The target was ribosome-binding factor A from Planctomycetaceae.

Target sequence: MSKKPVRRGRSVSKFGDVPRRPDRKTLQLCEQVRHTLEYVLTGELDDDQLRMLYVAKVEPAPDADRLMVTVVPLTKDLRPDPVEVTTRLHANAPRLRAAVAASISRRKVPDLMYRFVETDPAAAEGSSSRGAEAVEEE

Starting nanobody, numbered sequentially along the chain: QVQLVESGGGLVQPGGSLRLSCVDSRSNFIILSRNWYRQAPGKERELVAALIGGVLKVYADSVKGRFTISRDNAKNTVYLQMRDLKPEDTAVYYCNLILSGRPPETPWGQGTQVTVSS

The predicted pose of the binder on its target:
Amino acid sequence: MSKKPVRRGRSVSKFGDVPRRPDRKTLQLCEQVRHTLEYVLTGELDDDQLRMLYVAKVEPAPDADRLMVTVVPLTKDLRPDPVEVTTRLHANAPRLRAAVAASISRRKVPDLMYRFVETDPAAAEGSSSRGAEAVEEE
Amino acid sequence: QVQLVESGGGLVQPGGSLRLSCVDSRSNFIILSRNWYRQAPGKERELVAALIGGVLKVYADSVKGRFTISRDNAKNTVYLQMRDLKPEDTAVYYCNLILSGRPPETPWGQGTQVTVSS
């Protein structure tokens, strides 16, 4: 299994001078996706590892065609296994995408990337590399 | 903001039973988890039981086999059935909810005292 292929070998500076603020439609899409994914993860999938997750945020990565989904444990007292979470998110990615497609009015369904963080990202930005792993869709 | 009210506590002898109740009839949020916590004097509040997604029941090791979490959807009430109570179960018991959206959980209520003593 190959590790992360991105980022290497191209340290050539790429500039995005100003962080782009998402427009209102993109923010609405992200909230719809977040709401749908919480509903599906806690119930419809019937998966005990995924049921223990909270969708902390959905954000453009970089725009409305590809979204980053950050999930965390519902509380610090729940300890879902990070390897199992990642595996089960990957296994269920087509169903999660289908649920999102059914819940939004947009013709193009965004690609979804998943990131499991054991601690709420807003509270702990430390140097924990494990807490920032992403689950790539497909 | 939903504030929850716990009830059903009391004084009971070791080996006895109590059923705690928590009503959330005013919530308009999607509820991801319904939880029971307890806090004994001088200790941190700890998770006792959780009902996640309406189906998954999770228990602290110290209460497995003795406590049961359940819900009556018609009454919007979550229960903690406690059996074979022991002195170490003495605490104030709290319920709270983890909600979809913000804030992700309800504020703590007053709690209900459970005292297991002769």
């Amino acid at each position: 299994m190959s590790k992360k292929p991105v980022r290497r070998g191209r340290s050539v500076s790429k500039f995005g001078d100003v962080p782009r603020r998402p427009d209102r439609k993109t923010l609405q899409l992200c909230e719809q996706v977040r709401h749908t994914l919480e509903y599906v993860l806690t119930g419809e999938l019937d998966d005990d590892q995924l049921r223990m997750l909270y969708v902390a945020k959905v954000e453009p990565a970089p725009d409305a065609d590809r979204l980053m989904v950050t999930v965390v444990p519902l509380t610090k007292d729940l300890r879902p296994d990070p390897v199992e979470v990642t595996t089960r998110l990957h296994a269920n990615a087509p169903r999660l995408r289908a649920a999102v497609a059914a819940s939004i009015s947009r013709r193009k369904v965004p690609d979804l990337m998943y990131r499991f963080v054991e601690t709420d990202p807003a509270a702990a930005e430390g140097s924990s590399s494990r807490g920032a792993e992403a689950v790539e869709e497909e | 903001q939903v504030q929850l009210v716990e009830s059903g506590g009391g004084l009971v002898q070791p080996g006895g039973s109590l059923r705690l109740s928590c009503v959330d009839s005013r919530s308009n949020f999607i509820i991801l988890s319904r939880n029971w916590y307890r806090q004994a004097p001088g200790k941190e509040r700890e998770l006792v039981a959780a009902l996640i997604g309406g189906v998954l029941k999770v228990y602290a090791d110290s209460v497995k086999g003795r406590f049961t979490i359940s819900r009556d959807n018609a009454k919007n009430t979550v229960y903690l059935q406690m059996r074979d109570l022991k002195p170490e179960d003495t605490a104030v018991y709290y319920c709270n909810l983890i909600l979809s959206g913000r804030p992700p959980e309800t504020p703590w209520g007053q709690g209900t005292q459970v005292t297991v003593s002769s």

All structures and binding outcomes here were computed, and none was measured by experiment.

The first candidate, G53->R in CDR2, was predicted to bind better. Glycine had only grazed target T42 and R51. Arginine formed a salt bridge with target E38, lay against L41, T42 and R51, and hydrogen-bonded to T42 and the backbone of R51 and L53. Its reach and multiple donors apparently outweighed the contacts that binder L32 and S100 lost with E38. This candidate became the parent.

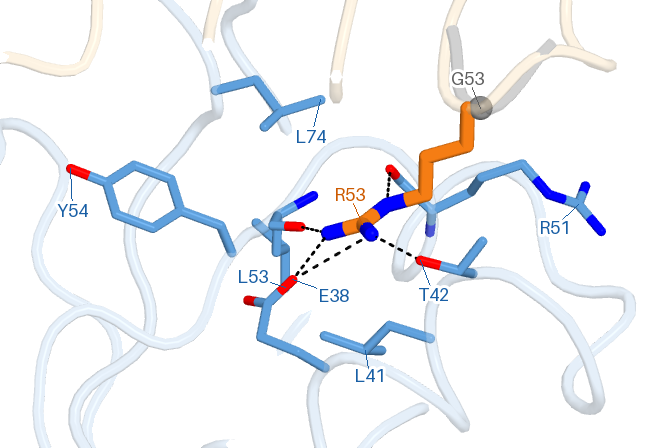
G53->R near target E38, T42, R51 and L53, with the old binder laid onto the new pose (old side chain gray, new orange, target residues blue). Throughout, dashed lines are the polar contacts of just the one model drawn; the description keeps to bonds found in a majority of the models.

R102->Y in CDR3 left predicted binding about the same. The arginine had no steady partner, whereas tyrosine rested against target R34, A56 and K57. Packing was also added elsewhere, while binder Y37 lost touch with target D77. The added contacts brought no net advantage, and R102 stayed.

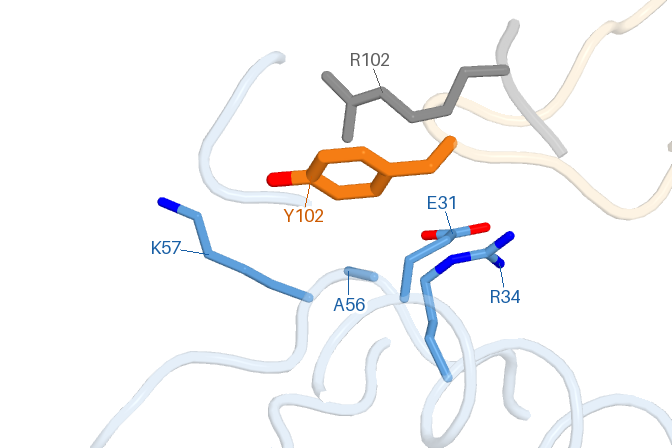
R102->Y near target R34, A56 and K57, with the old binder laid onto the new pose.

I52->T in CDR2 was computed to be unfavorable. Isoleucine had packed against target R51 and L78; threonine touched L74 instead, and neighboring binder R53 lost its hydrogen bond to the target R51 backbone. A smaller, more polar side chain probably supported this part of the loop less well.

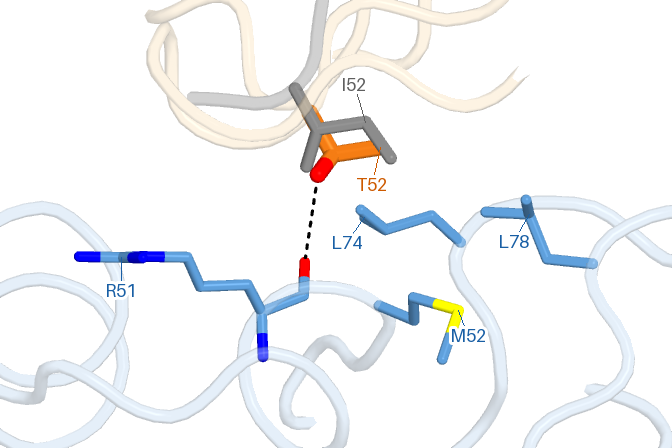
I52->T beside target R51, M52, L74 and L78.

R53->E produced a large predicted loss, and no reliable binding pose emerged. Glutamate would put a negative charge near target E38, and its side chain could not donate arginine's hydrogen bonds to the target backbone. Both effects likely contributed.

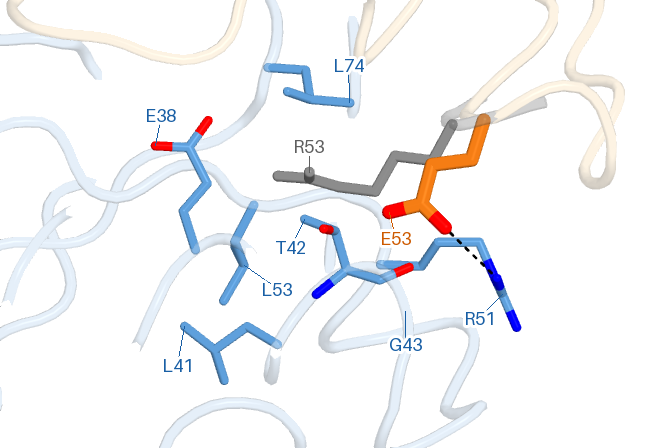
R53->E with target E38, T42, R51 and L53.

With L32->P in CDR1, the nanobody was predicted to bind far worse. Leucine had touched target L74, and the variant could not be placed with confidence. Proline restricts the backbone and removes an amide hydrogen, so it may have distorted the loop as well as giving up that contact.

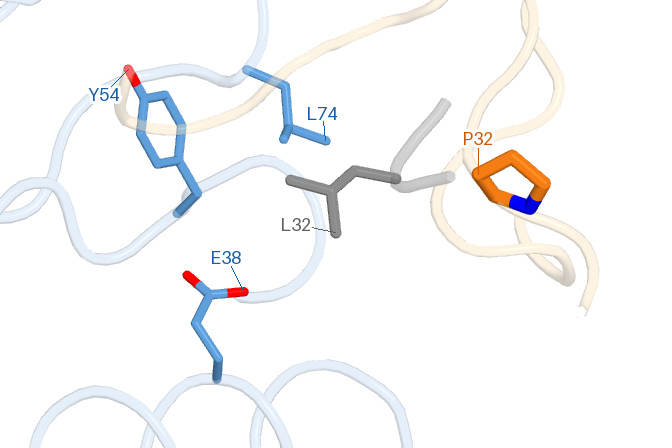
L32->P laid onto the parent's pose, near target E38, Y54 and L74.

I52->Y + R53->E was computed to be strongly unfavorable, with no dependable model of the complex. The charge reversal had already done this alone, so nothing could be concluded about whether tyrosine fitted isoleucine's place against target R51 and L78.

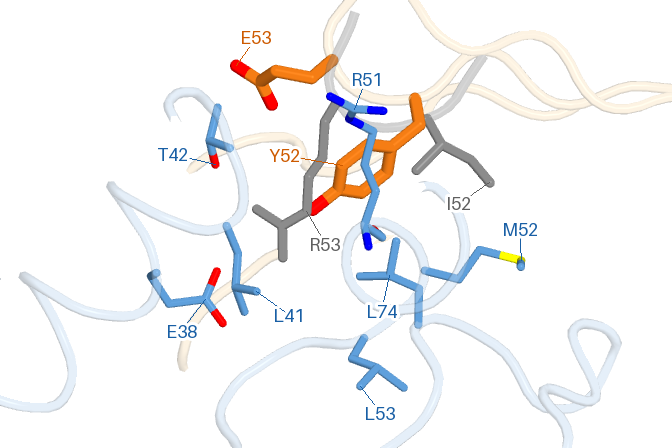
I52->Y + R53->E laid onto the parent's pose, near target E38, R51, M52 and L74.

R53->W + L56->Y was predicted to impair binding severely, and the pose was uncertain. Tryptophan could not reproduce the salt bridge to target E38, while tyrosine added bulk where the CDR2 leucine had met target D48 and R51. Their contributions could not be separated.

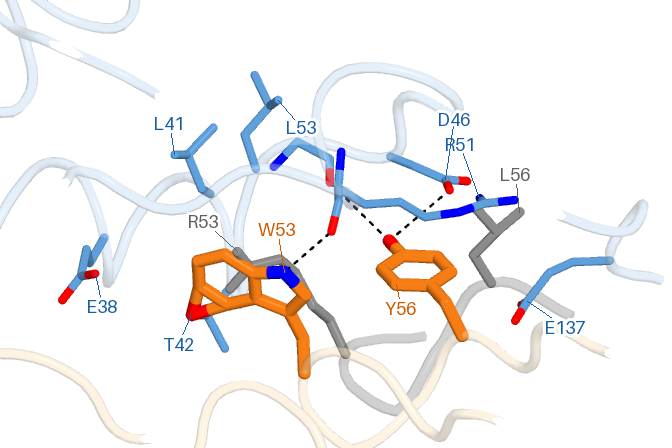
R53->W + L56->Y with target E38, T42, D46 and R51.

A large predicted loss also followed I52->S + L56->P. Although binder R53 remained, no convincing pose was found. Both original side chains had leaned on target R51, suggesting that the arginine needed hydrophobic support around it, an undistorted CDR2 backbone, or both.

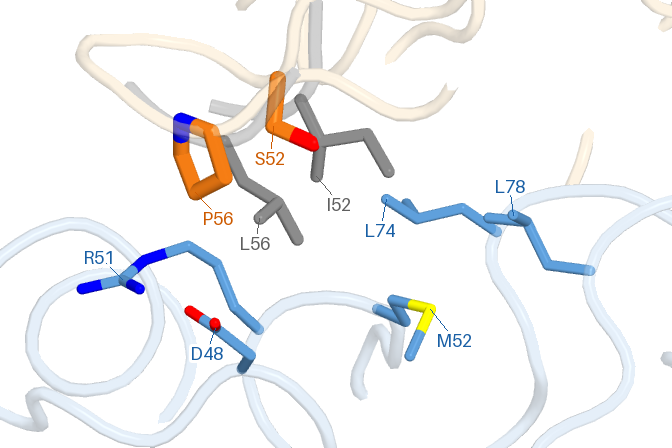
I52->S + L56->P laid onto the parent's pose, near target D48, R51 and L78.

The candidate carrying I98->Q in CDR3 was predicted to bind worse. Glutamine kept isoleucine's contact with target T75 and also reached L74 as the pose shifted. A flexible, polar amide may have been poorly suited to lying beside that leucine.

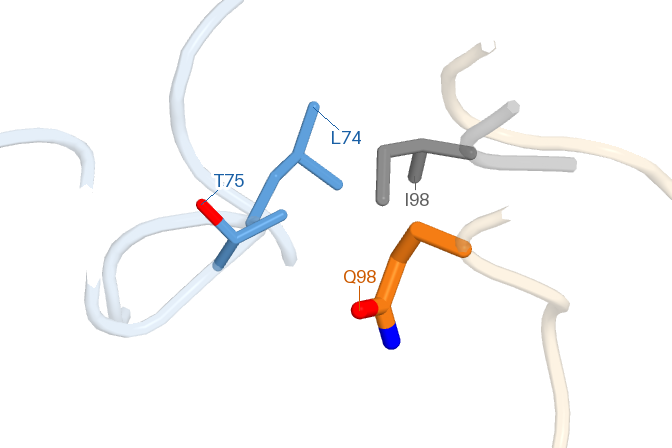
I98->Q beside target L74 and T75.

R53->L + L56->W was computed to be highly unfavorable and yielded no trustworthy pose. Leucine offered neither arginine's charge nor its side-chain hydrogen bonds, and tryptophan may have crowded target D48 and R51. Either replacement could have been responsible.

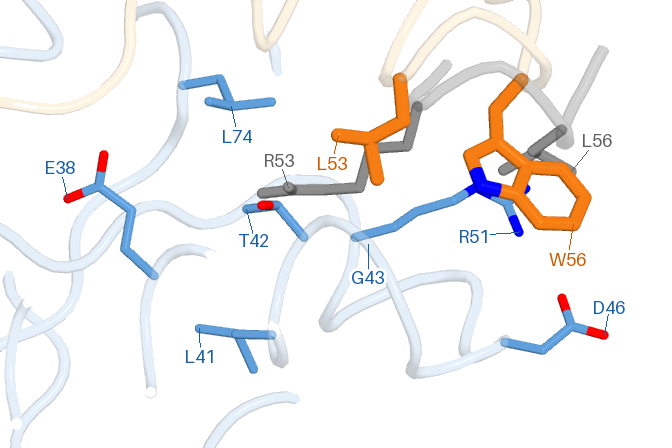
R53->L + L56->W with target E38, T42, D46 and R51.

V58->A + I98->V gave a predicted loss. Binder position 58, in CDR2, had no steady target contact before or after, and valine at 98 still touched target T75. Both side chains became smaller, but the contacts did not explain the result.

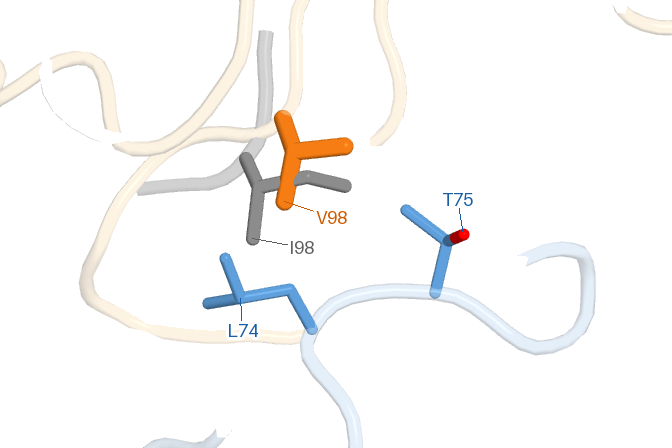
I98->V beside target L74 and T75.

R53->K was predicted to impair binding. Lysine preserved the packing against target L41, T42 and R51 and the backbone hydrogen bonds, but lost the E38 salt bridge and the hydrogen bond to T42. Its single amino group apparently could not serve all the partners spanned by arginine's broad guanidinium group. The parent still carried only G53->R.

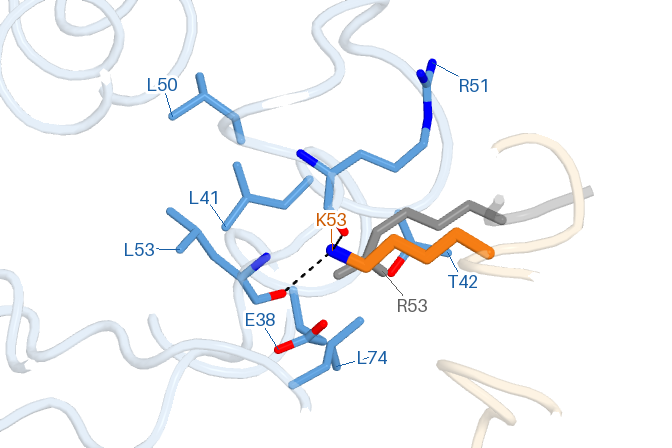
R53->K with target E38, T42, R51 and L53.

L32->W brought a predicted gain. Where leucine had touched only target L74, tryptophan lay against E38, Y54 and L74, probably because its broad ring covered more of this surface. The pose shifted: binder I52 reached target M52, while binder R53 gave up its packing against L41 and its hydrogen bond to T42. W32 was carried forward in the new parent.

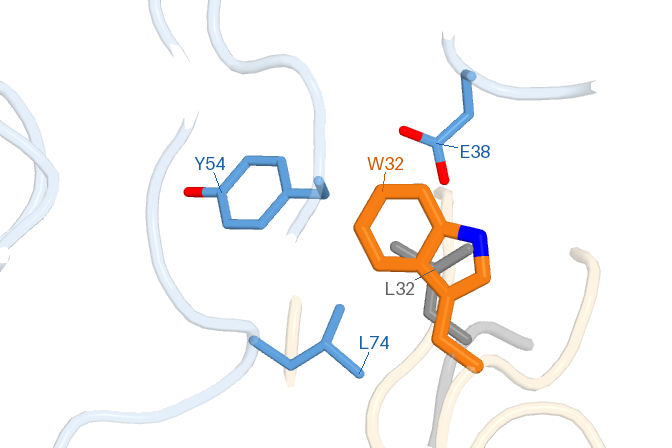
L32->W beside target E38, Y54 and L74.

V58->H + S100->A was computed to be favorable. Histidine settled against target L78, which valine had only brushed, while CDR3 position 100 had no steady contact in either form. In the shifted pose, binder R102 formed a salt bridge with target E31 and packed against R34 despite their like charges. This comparison alone could not divide the credit, and both replacements entered the parent.

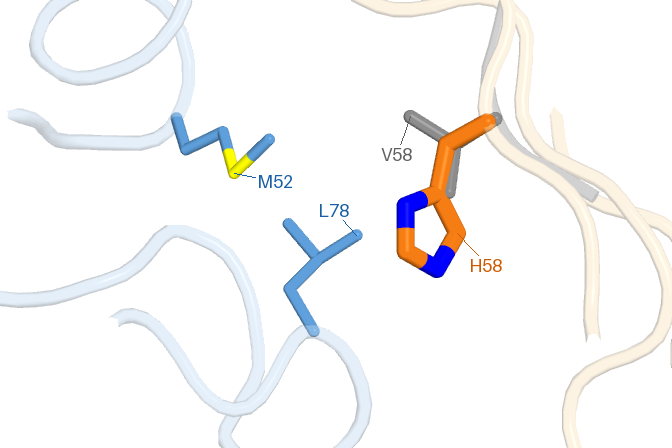
V58->H beside target M52 and L78.

With V55->A + R102->E, the nanobody was predicted to bind far worse. Alanine in CDR2 retained little of valine's contact with target R51. Glutamate lost the E31 salt bridge and the packing against R34 and A56, merely skimming target R130. The pose moved, separating binder I98 from target T75 and binder P104 from target Y54. Repulsion from E31 was a plausible cause, but neither replacement was tested alone.

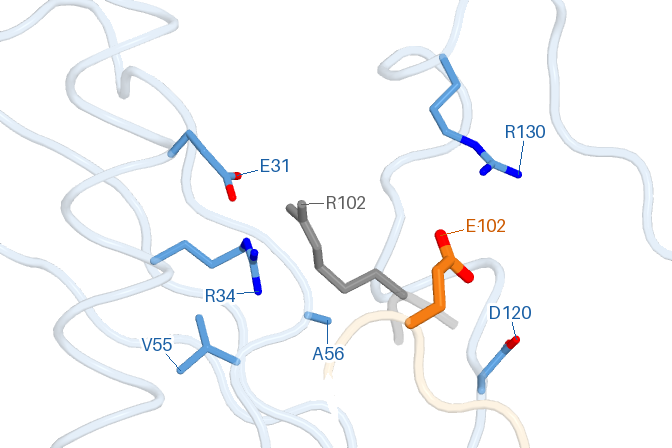
R102->E with target E31, R34, A56 and R130.

I52->L caused a large predicted loss. Leucine kept the contact with target L78 but exchanged R51 for M52 and L74. As the pose shifted, binder L56 left target M52 and binder R102 lost its salt bridge to E31. Since the two side chains are isomers, shape was the likely cause, with a change in branching felt as far away as CDR3.

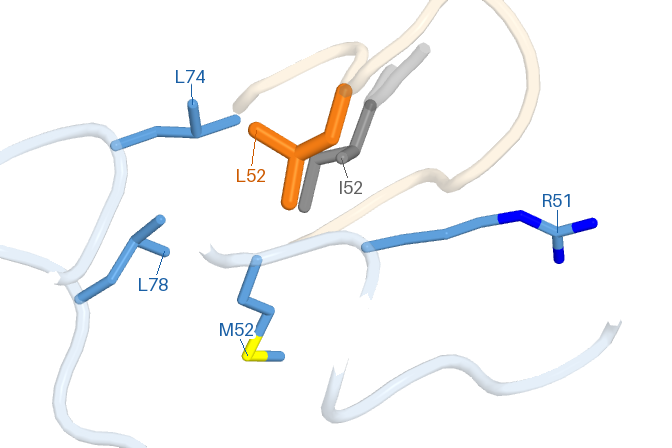
I52->L beside target R51, M52, L74 and L78.

The reversion H58->V was computed to be unfavorable. Valine made only glancing contact with target M52 and L78, the pose shifted, and binder R102 lost its interactions with target E31 and R34. Because A100 remained, this candidate isolated a benefit of histidine, which may have held the nanobody in an orientation that let CDR3 reach E31. The parent kept H58.

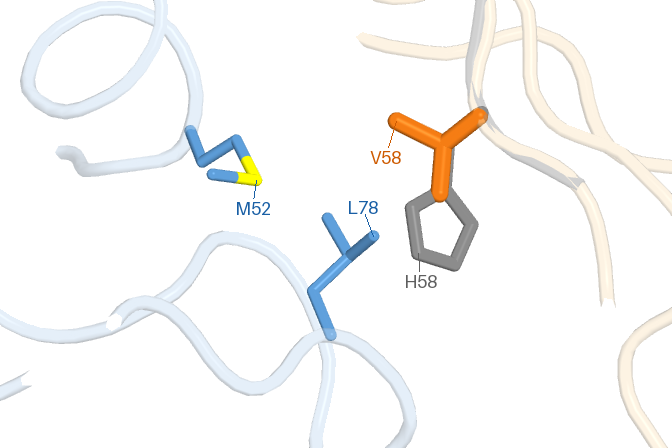
H58->V near target M52 and L78, with the old binder laid onto the new pose.

The best design overall carried L32->W + G53->R + V58->H + S100->A. It was predicted to bind far better than the starting nanobody, and its interface was modelled with confidence.

Final sequence: QVQLVESGGGLVQPGGSLRLSCVDSRSNFIIWSRNWYRQAPGKERELVAALIRGVLKHYADSVKGRFTISRDNAKNTVYLQMRDLKPEDTAVYYCNLILAGRPPETPWGQGTQVTVSS

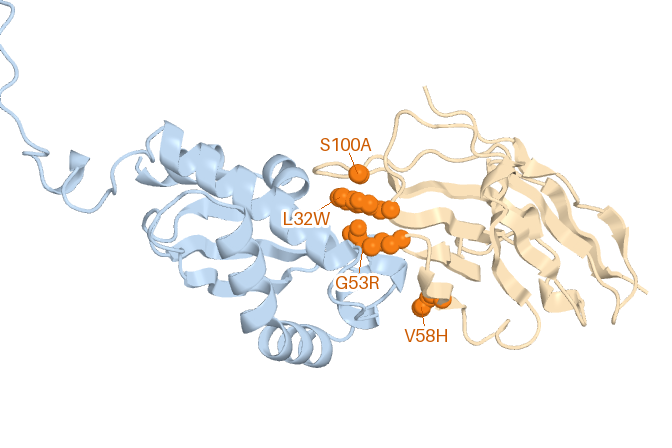
The whole final complex, with the target pale blue, the binder pale orange and the side chains that differ from the start as orange spheres.

The predictions favored, above all, arginine at binder position 53, where it linked target E38 with the backbone of R51 and L53. Around it they favored a broad aromatic ring at 32 against target E38, Y54 and L74, isoleucine at 52 against R51 and L78, and histidine at 58 against L78. Isoleucine was preferred to glutamine at 98, beside target L74 and T75. Arginine at 102 paired with target E31 in the final pose, although tyrosine had done about as well before that bridge formed. Binder V55 and L56 supplied nonpolar packing across target D48, R51 and M52, framework Y37 and L47 met target D77, and binder P103 and P104 rested on target A122 and Y54. No separate benefit was shown for A100.

The predictions disfavored a negative charge at binder position 53, and even lysine fell short there. They also argued against proline at 32, threonine or leucine at 52, and a return to valine at 58. Aromatic residues or proline at 56, alanine at 55, valine at 98 and glutamate at 102 appeared only in unfavorable pairs, so the case against each was less certain. At positions 52 and 53, matching size or charge was not enough, and the target appeared to select for the geometry of the side chain.